Scientist: How does the starting design, an 83-residue minibinder, sit on its target, an antibiotic biosynthesis monooxygenase from Glycomyces?

Target: MRSHRPHHNARAAPVQSSIGSGYGGAMIVVHAYVYAQTEHREAYRAGLQAMREATLAGDAGCLEYSVWADSDDPDKFVFVERWTDLASLKAHIDAPHHVGASAALEALRARPADIHVFEAEPIDL

Starting design: DDEEFIKNFDESDKAIVKFLLNFAKYTLAYLKEALKNPKVDLKKAKAFYAKVKKFDKLLKKKLKKGKSAKELLDLFKKFFGVR

A model of the two together, with the target as the first chain:
């Protein structure tokens, strides 16, 4: 039920170079923390793997959709996602499969997903 | 709704069976639409669609035979596990 929303001043500027397709250089990063009910951990993990396969098979613009298990909490997982642009992410989120897959996993989930979305560009170190 | 498939399971097993039924249902609907999208890798999408469709058929066959939630989950893991 608790959710993370990227509400900040970055969207306040229609005067950003977004007019000139400036958004095309930035990718979208998502970290979605998800939690299994302990007694359903194995089924939940398998469901996350299946959701990954479905996303990679069907969603255009997906650059990464990996699933990781927390090293300390065996019921905690995170999706690490990268998308070419916000439109691709929105299409994924609004797609019937994503809405339906989230609903299917709800029966095995311990608590609401905690989702963080960022606009980011890679930098060299 | 597939209430008649899940009625005979205890609460913990109902959660598993409900998940399996909804996964198949919604994933097939999604992939059917994805196959119409020219930006989607059609070879990959067709392969996964066939896989989910086969899983759905076997899942329902095993449900009608009264197989356990564990047996149904093992079927799912065979289809969609990393192994």

Colleague: Binder helices 2, 3 and 4 lie against target helices rich in alanine and glycine. The binder's Phe19, Phe23, Phe48, Phe76 and Phe80 cover that surface, while its Lys51 and Lys77 pair with target glutamates. All structures and binding changes here are computed, with no measurement to confirm them.

Scientist: What comes of changing the binder's phenylalanine 48 to methionine and phenylalanine 79 to tyrosine?

Colleague: A predicted gain, so this becomes the template, the design that later steps build on. In helix 3, Met48 keeps the contacts with target Glu53, Ala54 and Ala57. In helix 4, Tyr79 newly grazes Glu53. These similar contacts leave the gain unexplained.

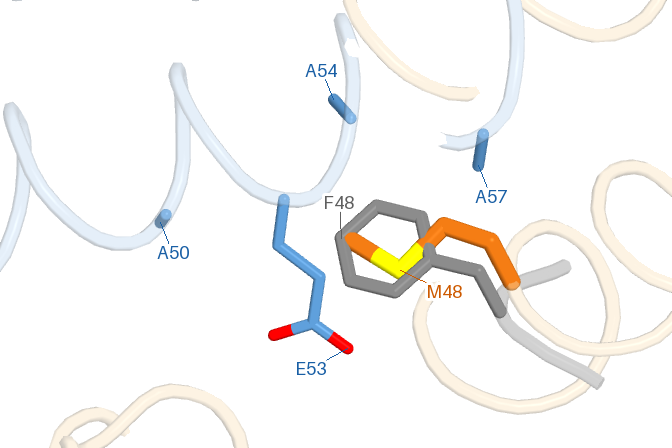
Phenylalanine 48 to methionine, with the old side chain gray, the new orange, and target Ala50, Glu53, Ala54 and Ala57 blue. Each close-up shows one of several predicted models, with close polar atoms joined by dashes; a bond that most other predictions lack is treated as absent in the text.

Scientist: And phenylalanine 23 to valine with phenylalanine 76 to glutamine?

Colleague: Predicted affinity decreases sharply. Val23 in helix 2 only skims target Ala50, where the ring rested. Gln76 in helix 4 keeps target Ala46 but loses Gly47 and Ala50. Such small residues probably need large nonpolar partners.

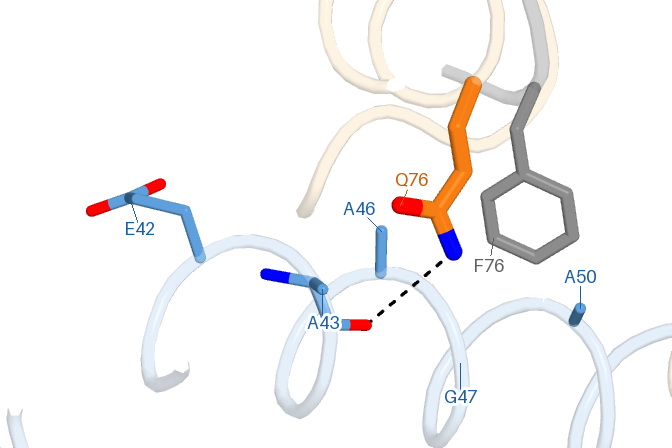
Phenylalanine 76 to glutamine, with target Ala46, Gly47 and Ala50.

Scientist: What about alanine 34 to aspartate and lysine 39 to arginine?

Colleague: They are predicted to destabilize the complex greatly. Position 34 in helix 2 leaves target Gly58, and loop position 39 loses a faint contact with target Ala60. Packing on target Ala50, Ala54 and Ala57 also thins. Repulsion between the new aspartate and target Asp59 may shift the binder.

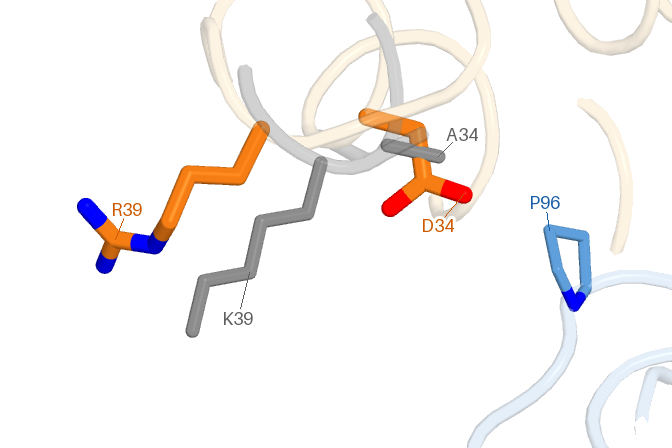
Alanine 34 to aspartate and lysine 39 to arginine, with target Pro96 and the old binder overlaid on the new pose.

Scientist: Lysine 51 to methionine and lysine 77 to glycine?

Colleague: A large predicted loss. The salt bridges from helix 3 to target Glu53 and from helix 4 to target Glu42 both disappear. Glycine may also loosen its helix, and these costs cannot be separated.

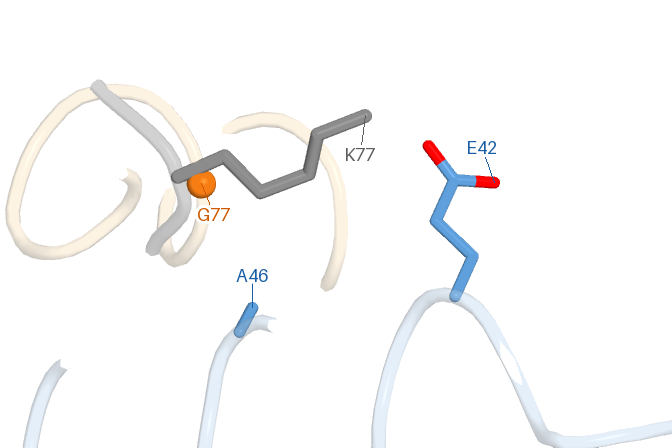
Lysine 77 to glycine, with target Glu42 and Ala46.

Scientist: How does tyrosine 30 to asparagine fare?

Colleague: It is predicted to strengthen binding and joins the template. This helix 2 tyrosine lies against target Ala54, Gly58 and Ala95 and hydrogen-bonds to Asp59. Asparagine keeps that bond, adds one to target His97 and nestles against Pro96 and His97. Binder Tyr26 and Ala29 also reach Pro96, suggesting that the shorter polar side chain allows a closer fit.

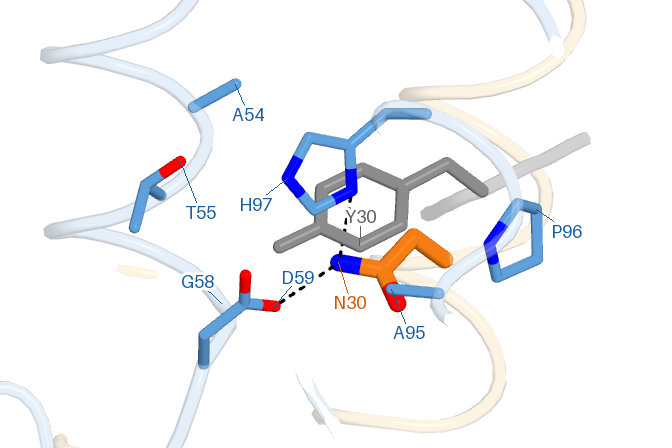
Tyrosine 30 to asparagine, with target Asp59, Pro96 and His97.

Scientist: Alanine 34 to arginine with tyrosine 79 to tryptophan?

Colleague: Predicted affinity is about the same, so the template stays. Arg34 keeps target Gly58, forms a salt bridge with Asp59 and hydrogen-bonds to the Ala91 backbone. Trp79 makes no lasting contact, and the binder sheds some packing on target Ala43 and Pro96, perhaps offsetting the new bonds.

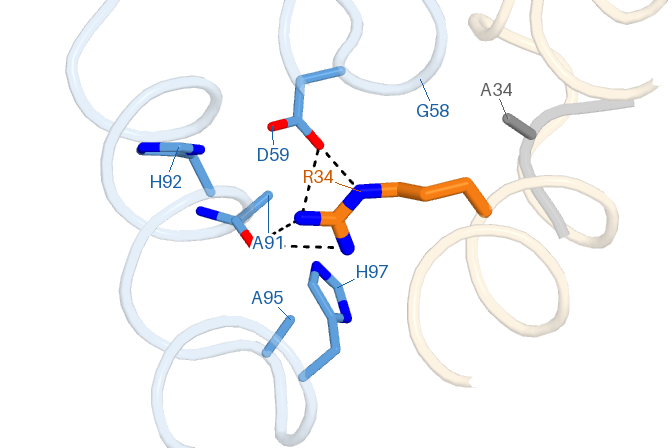
Alanine 34 to arginine, with target Gly58, Asp59 and Ala91.

Scientist: What does tyrosine 26 to glycine do?

Colleague: Little to predicted binding, and it is not kept. Helix 2 loses a ring that covers target Pro96, His97 and Gly100, but a new hydrogen bond between its backbone and that of His97 may compensate.

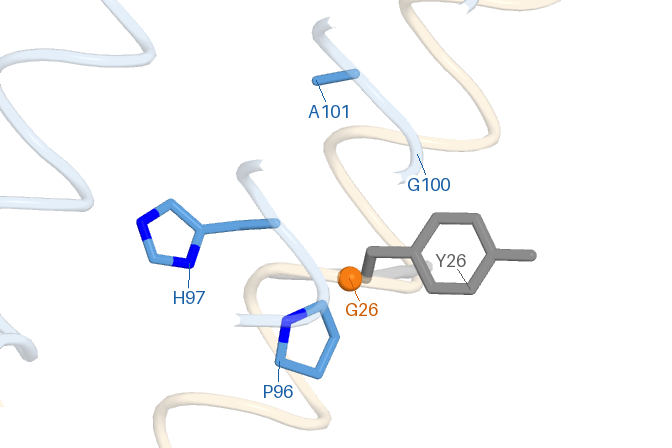
Tyrosine 26 to glycine, with target Pro96, His97 and Gly100.

Scientist: And tyrosine 79 to glutamine plus phenylalanine 80 to tyrosine?

Colleague: This step is predicted to weaken binding severely. In helix 4, position 79 loses its light touch on target Glu53, while position 80 moves from target Ala50 to Glu53. The added hydroxyl may suit the nonpolar patch poorly, though either substitution could be responsible.

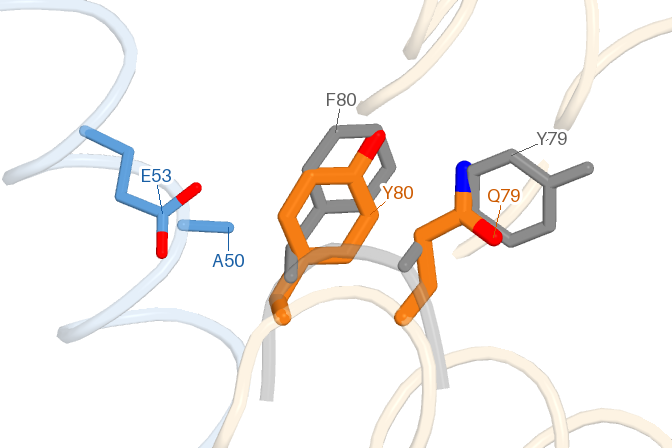
Phenylalanine 80 to tyrosine and tyrosine 79 to glutamine, with target Ala50 and Glu53.

Scientist: Asparagine 22 to tyrosine?

Colleague: No appreciable predicted change, so asparagine stays. From helix 2 it brushes target Gly100, Ala101 and Ala104, whereas tyrosine settles on Gly100 alone, apparently an even trade.

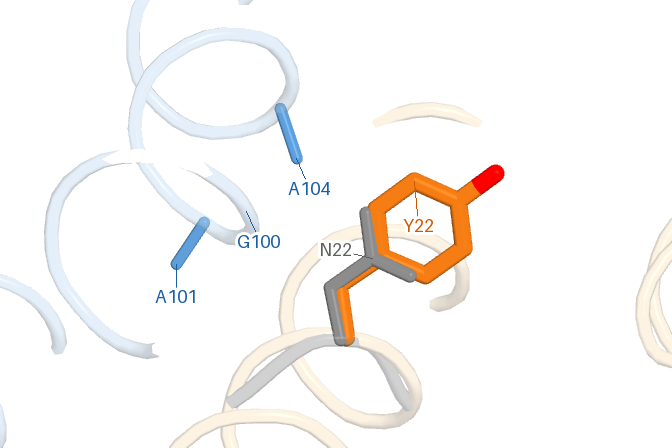
Asparagine 22 to tyrosine, with target Gly100, Ala101 and Ala104.

Scientist: What about lysine 44 to arginine and glycine 81 to valine?

Colleague: Together they are predicted to stabilize the complex, and both enter the template. Arg44 in helix 3 keeps target Ala57 and extends to Leu56. Val81, in the loop after helix 4, meets target Ala46 and Gln49, where glycine had no stable contact. Either patch of added packing could explain the gain.

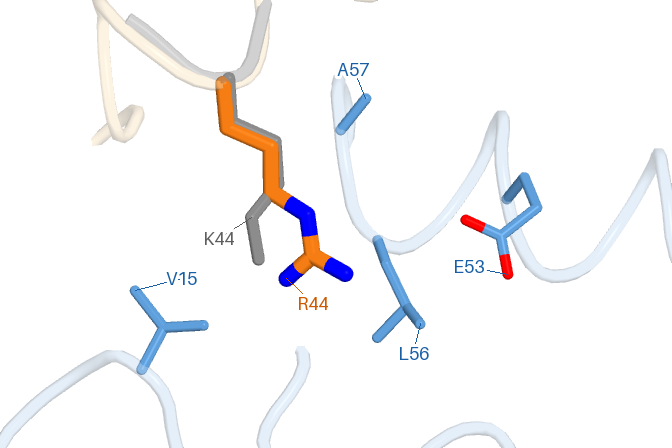
Lysine 44 to arginine, with target Glu53, Leu56 and Ala57.

Scientist: Phenylalanine 19 to leucine with lysine 65 to glutamate?

Colleague: Predicted affinity holds level, and neither is kept. In helix 2, Leu19 retains target Ala104 and Leu105 but gives up Gly47 and Ala101. Position 65 in helix 3 stays off the target with either charge.

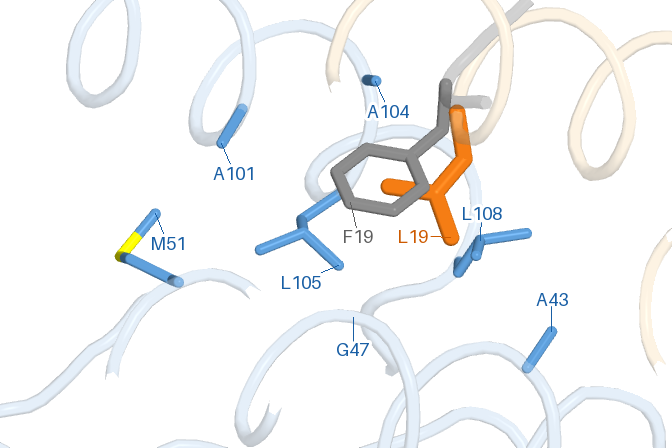
Phenylalanine 19 to leucine, with target Gly47, Ala101, Ala104 and Leu105.

Scientist: And phenylalanine 19 to leucine with tyrosine 26 to glycine?

Colleague: The prediction is again neutral, leaving the template alone. Leu19 loses only target Ala101 here, and Gly26 again swaps ring packing for a backbone bond to target His97. New contacts, such as binder Thr27 on target Ala54, may make up the difference.

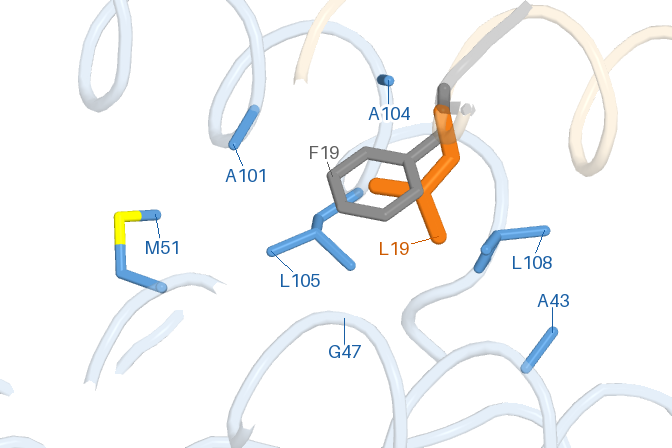
Phenylalanine 19 to leucine, with target Gly47, Ala104 and Leu105.

Scientist: Alanine 15 to lysine with phenylalanine 19 to leucine?

Colleague: Predicted binding hardly moves, so neither is adopted. Lys15 in helix 2 lies along target Ala107 and Leu108, which alanine only grazed. As in the other Leu19 steps, binder Phe23 loses target Met51, but leucine still covers target Ala104 and Leu105, which may suffice.

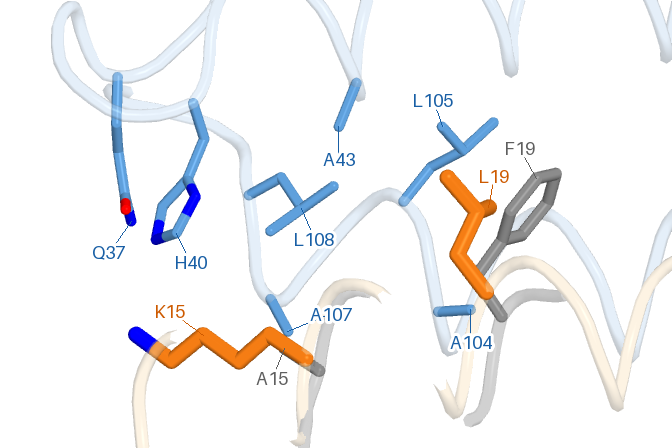
Phenylalanine 19 to leucine and alanine 15 to lysine, with target Ala104, Leu105, Ala107 and Leu108.

Scientist: How about valine 82 to lysine?

Colleague: Essentially no predicted change, and valine stays. This loop residue goes from brushing target Arg52 and Glu53 to holding a positive charge near Arg52. A mobile chain end may soften the repulsion.

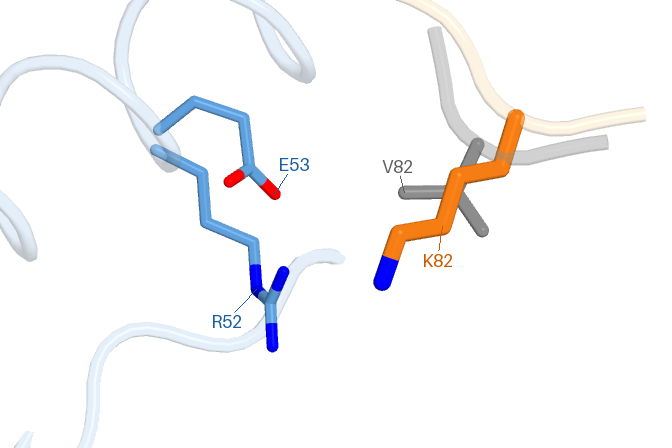
Valine 82 to lysine, with target Arg52 and Glu53.

Scientist: Alanine 34 to valine and phenylalanine 80 to leucine?

Colleague: A predicted loss. Val34 still meets target Gly58, but the smaller Leu80 scarcely reaches target Ala50, and binder Asn30 loses its hydrogen bond to target Asp59. Either disruption could contribute.

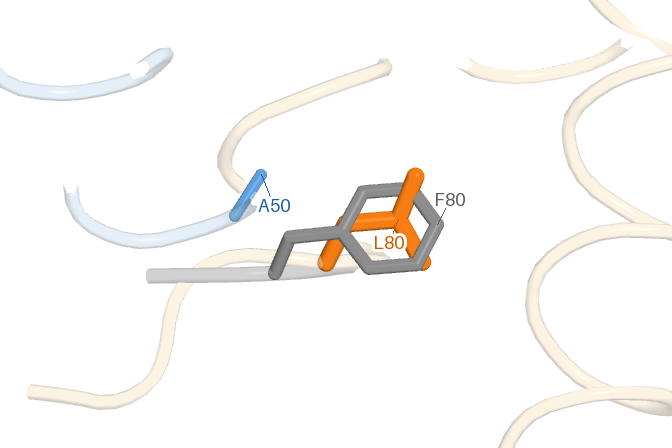
Phenylalanine 80 to leucine, with target Ala50.

Scientist: What does serine 12 to phenylalanine do?

Colleague: It is predicted to weaken binding. This helix 2 serine hydrogen-bonds to target His40. The ring instead leans on target Glu39 and His40, while binder Phe19 and Phe23 lose some packing, so its bulk may nudge the helix out of place.

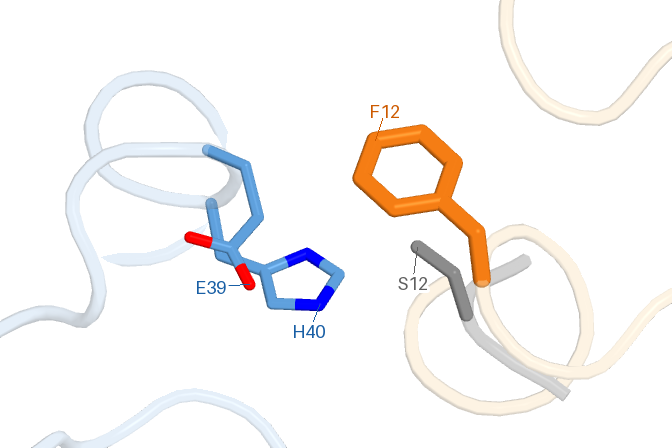
Serine 12 to phenylalanine, with target Glu39 and His40.

Scientist: And asparagine 30 to glutamine with leucine 73 to phenylalanine?

Colleague: Predicted affinity decreases. Gln30 keeps the hydrogen bond to target Asp59 but trades the one to His97 for the Gly58 backbone. In helix 4, Phe73 spreads from target Ala43 onto Glu42 and Ala46. The longer amide may fit less well, though the ring could also be at fault.

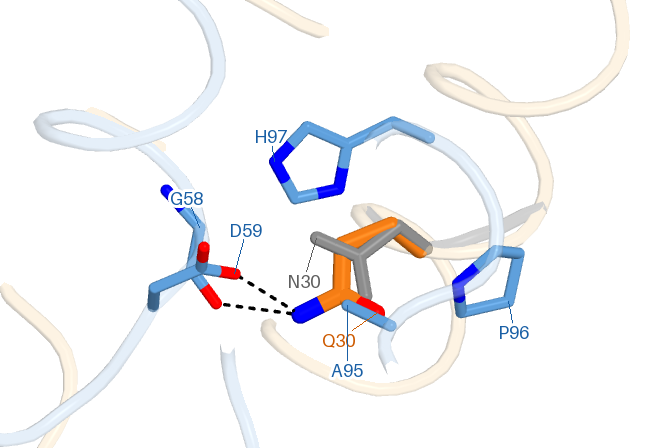
Asparagine 30 to glutamine, with target Gly58, Asp59, Pro96 and His97.

Scientist: Which design is best overall?

Colleague: The template carrying Asn30, Arg44, Met48, Tyr79 and Val81, a large predicted gain over the start: DDEEFIKNFDESDKAIVKFLLNFAKYTLANLKEALKNPKVDLKRAKAMYAKVKKFDKLLKKKLKKGKSAKELLDLFKKYFVVR

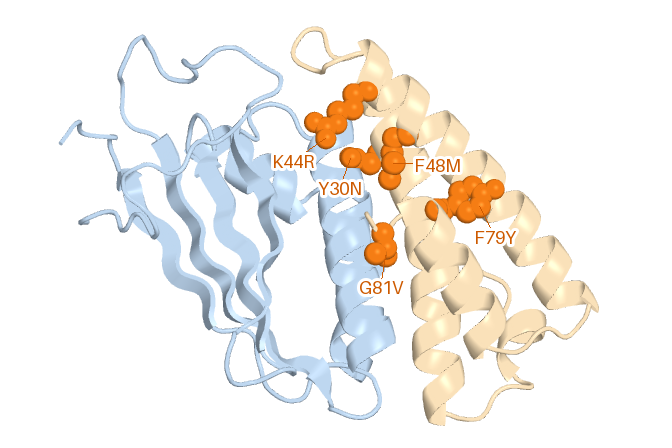
The final complex, with the target pale blue, the binder pale orange and side chains that differ from the start as orange spheres.

Scientist: What does this target want from a binder?

Colleague: The predictions favor large nonpolar side chains over its alanine- and glycine-rich helices: phenylalanine at binder positions 23, 76 and 80, and phenylalanine or leucine at 19. Around these they favor short hydrogen-bonding residues, Ser12 for target His40 and Asn30 for target Asp59 and His97, plus lysines at 51 and 77 near target Glu53 and Glu42. The binder's Met48 with Tyr79, and Arg44 with Val81, are supported only as pairs.

They argue against bulk at binder position 12 and, from paired substitutions, against shrinking or adding polarity at 23, 76 and 80, removing both lysines, or placing aspartate at 34.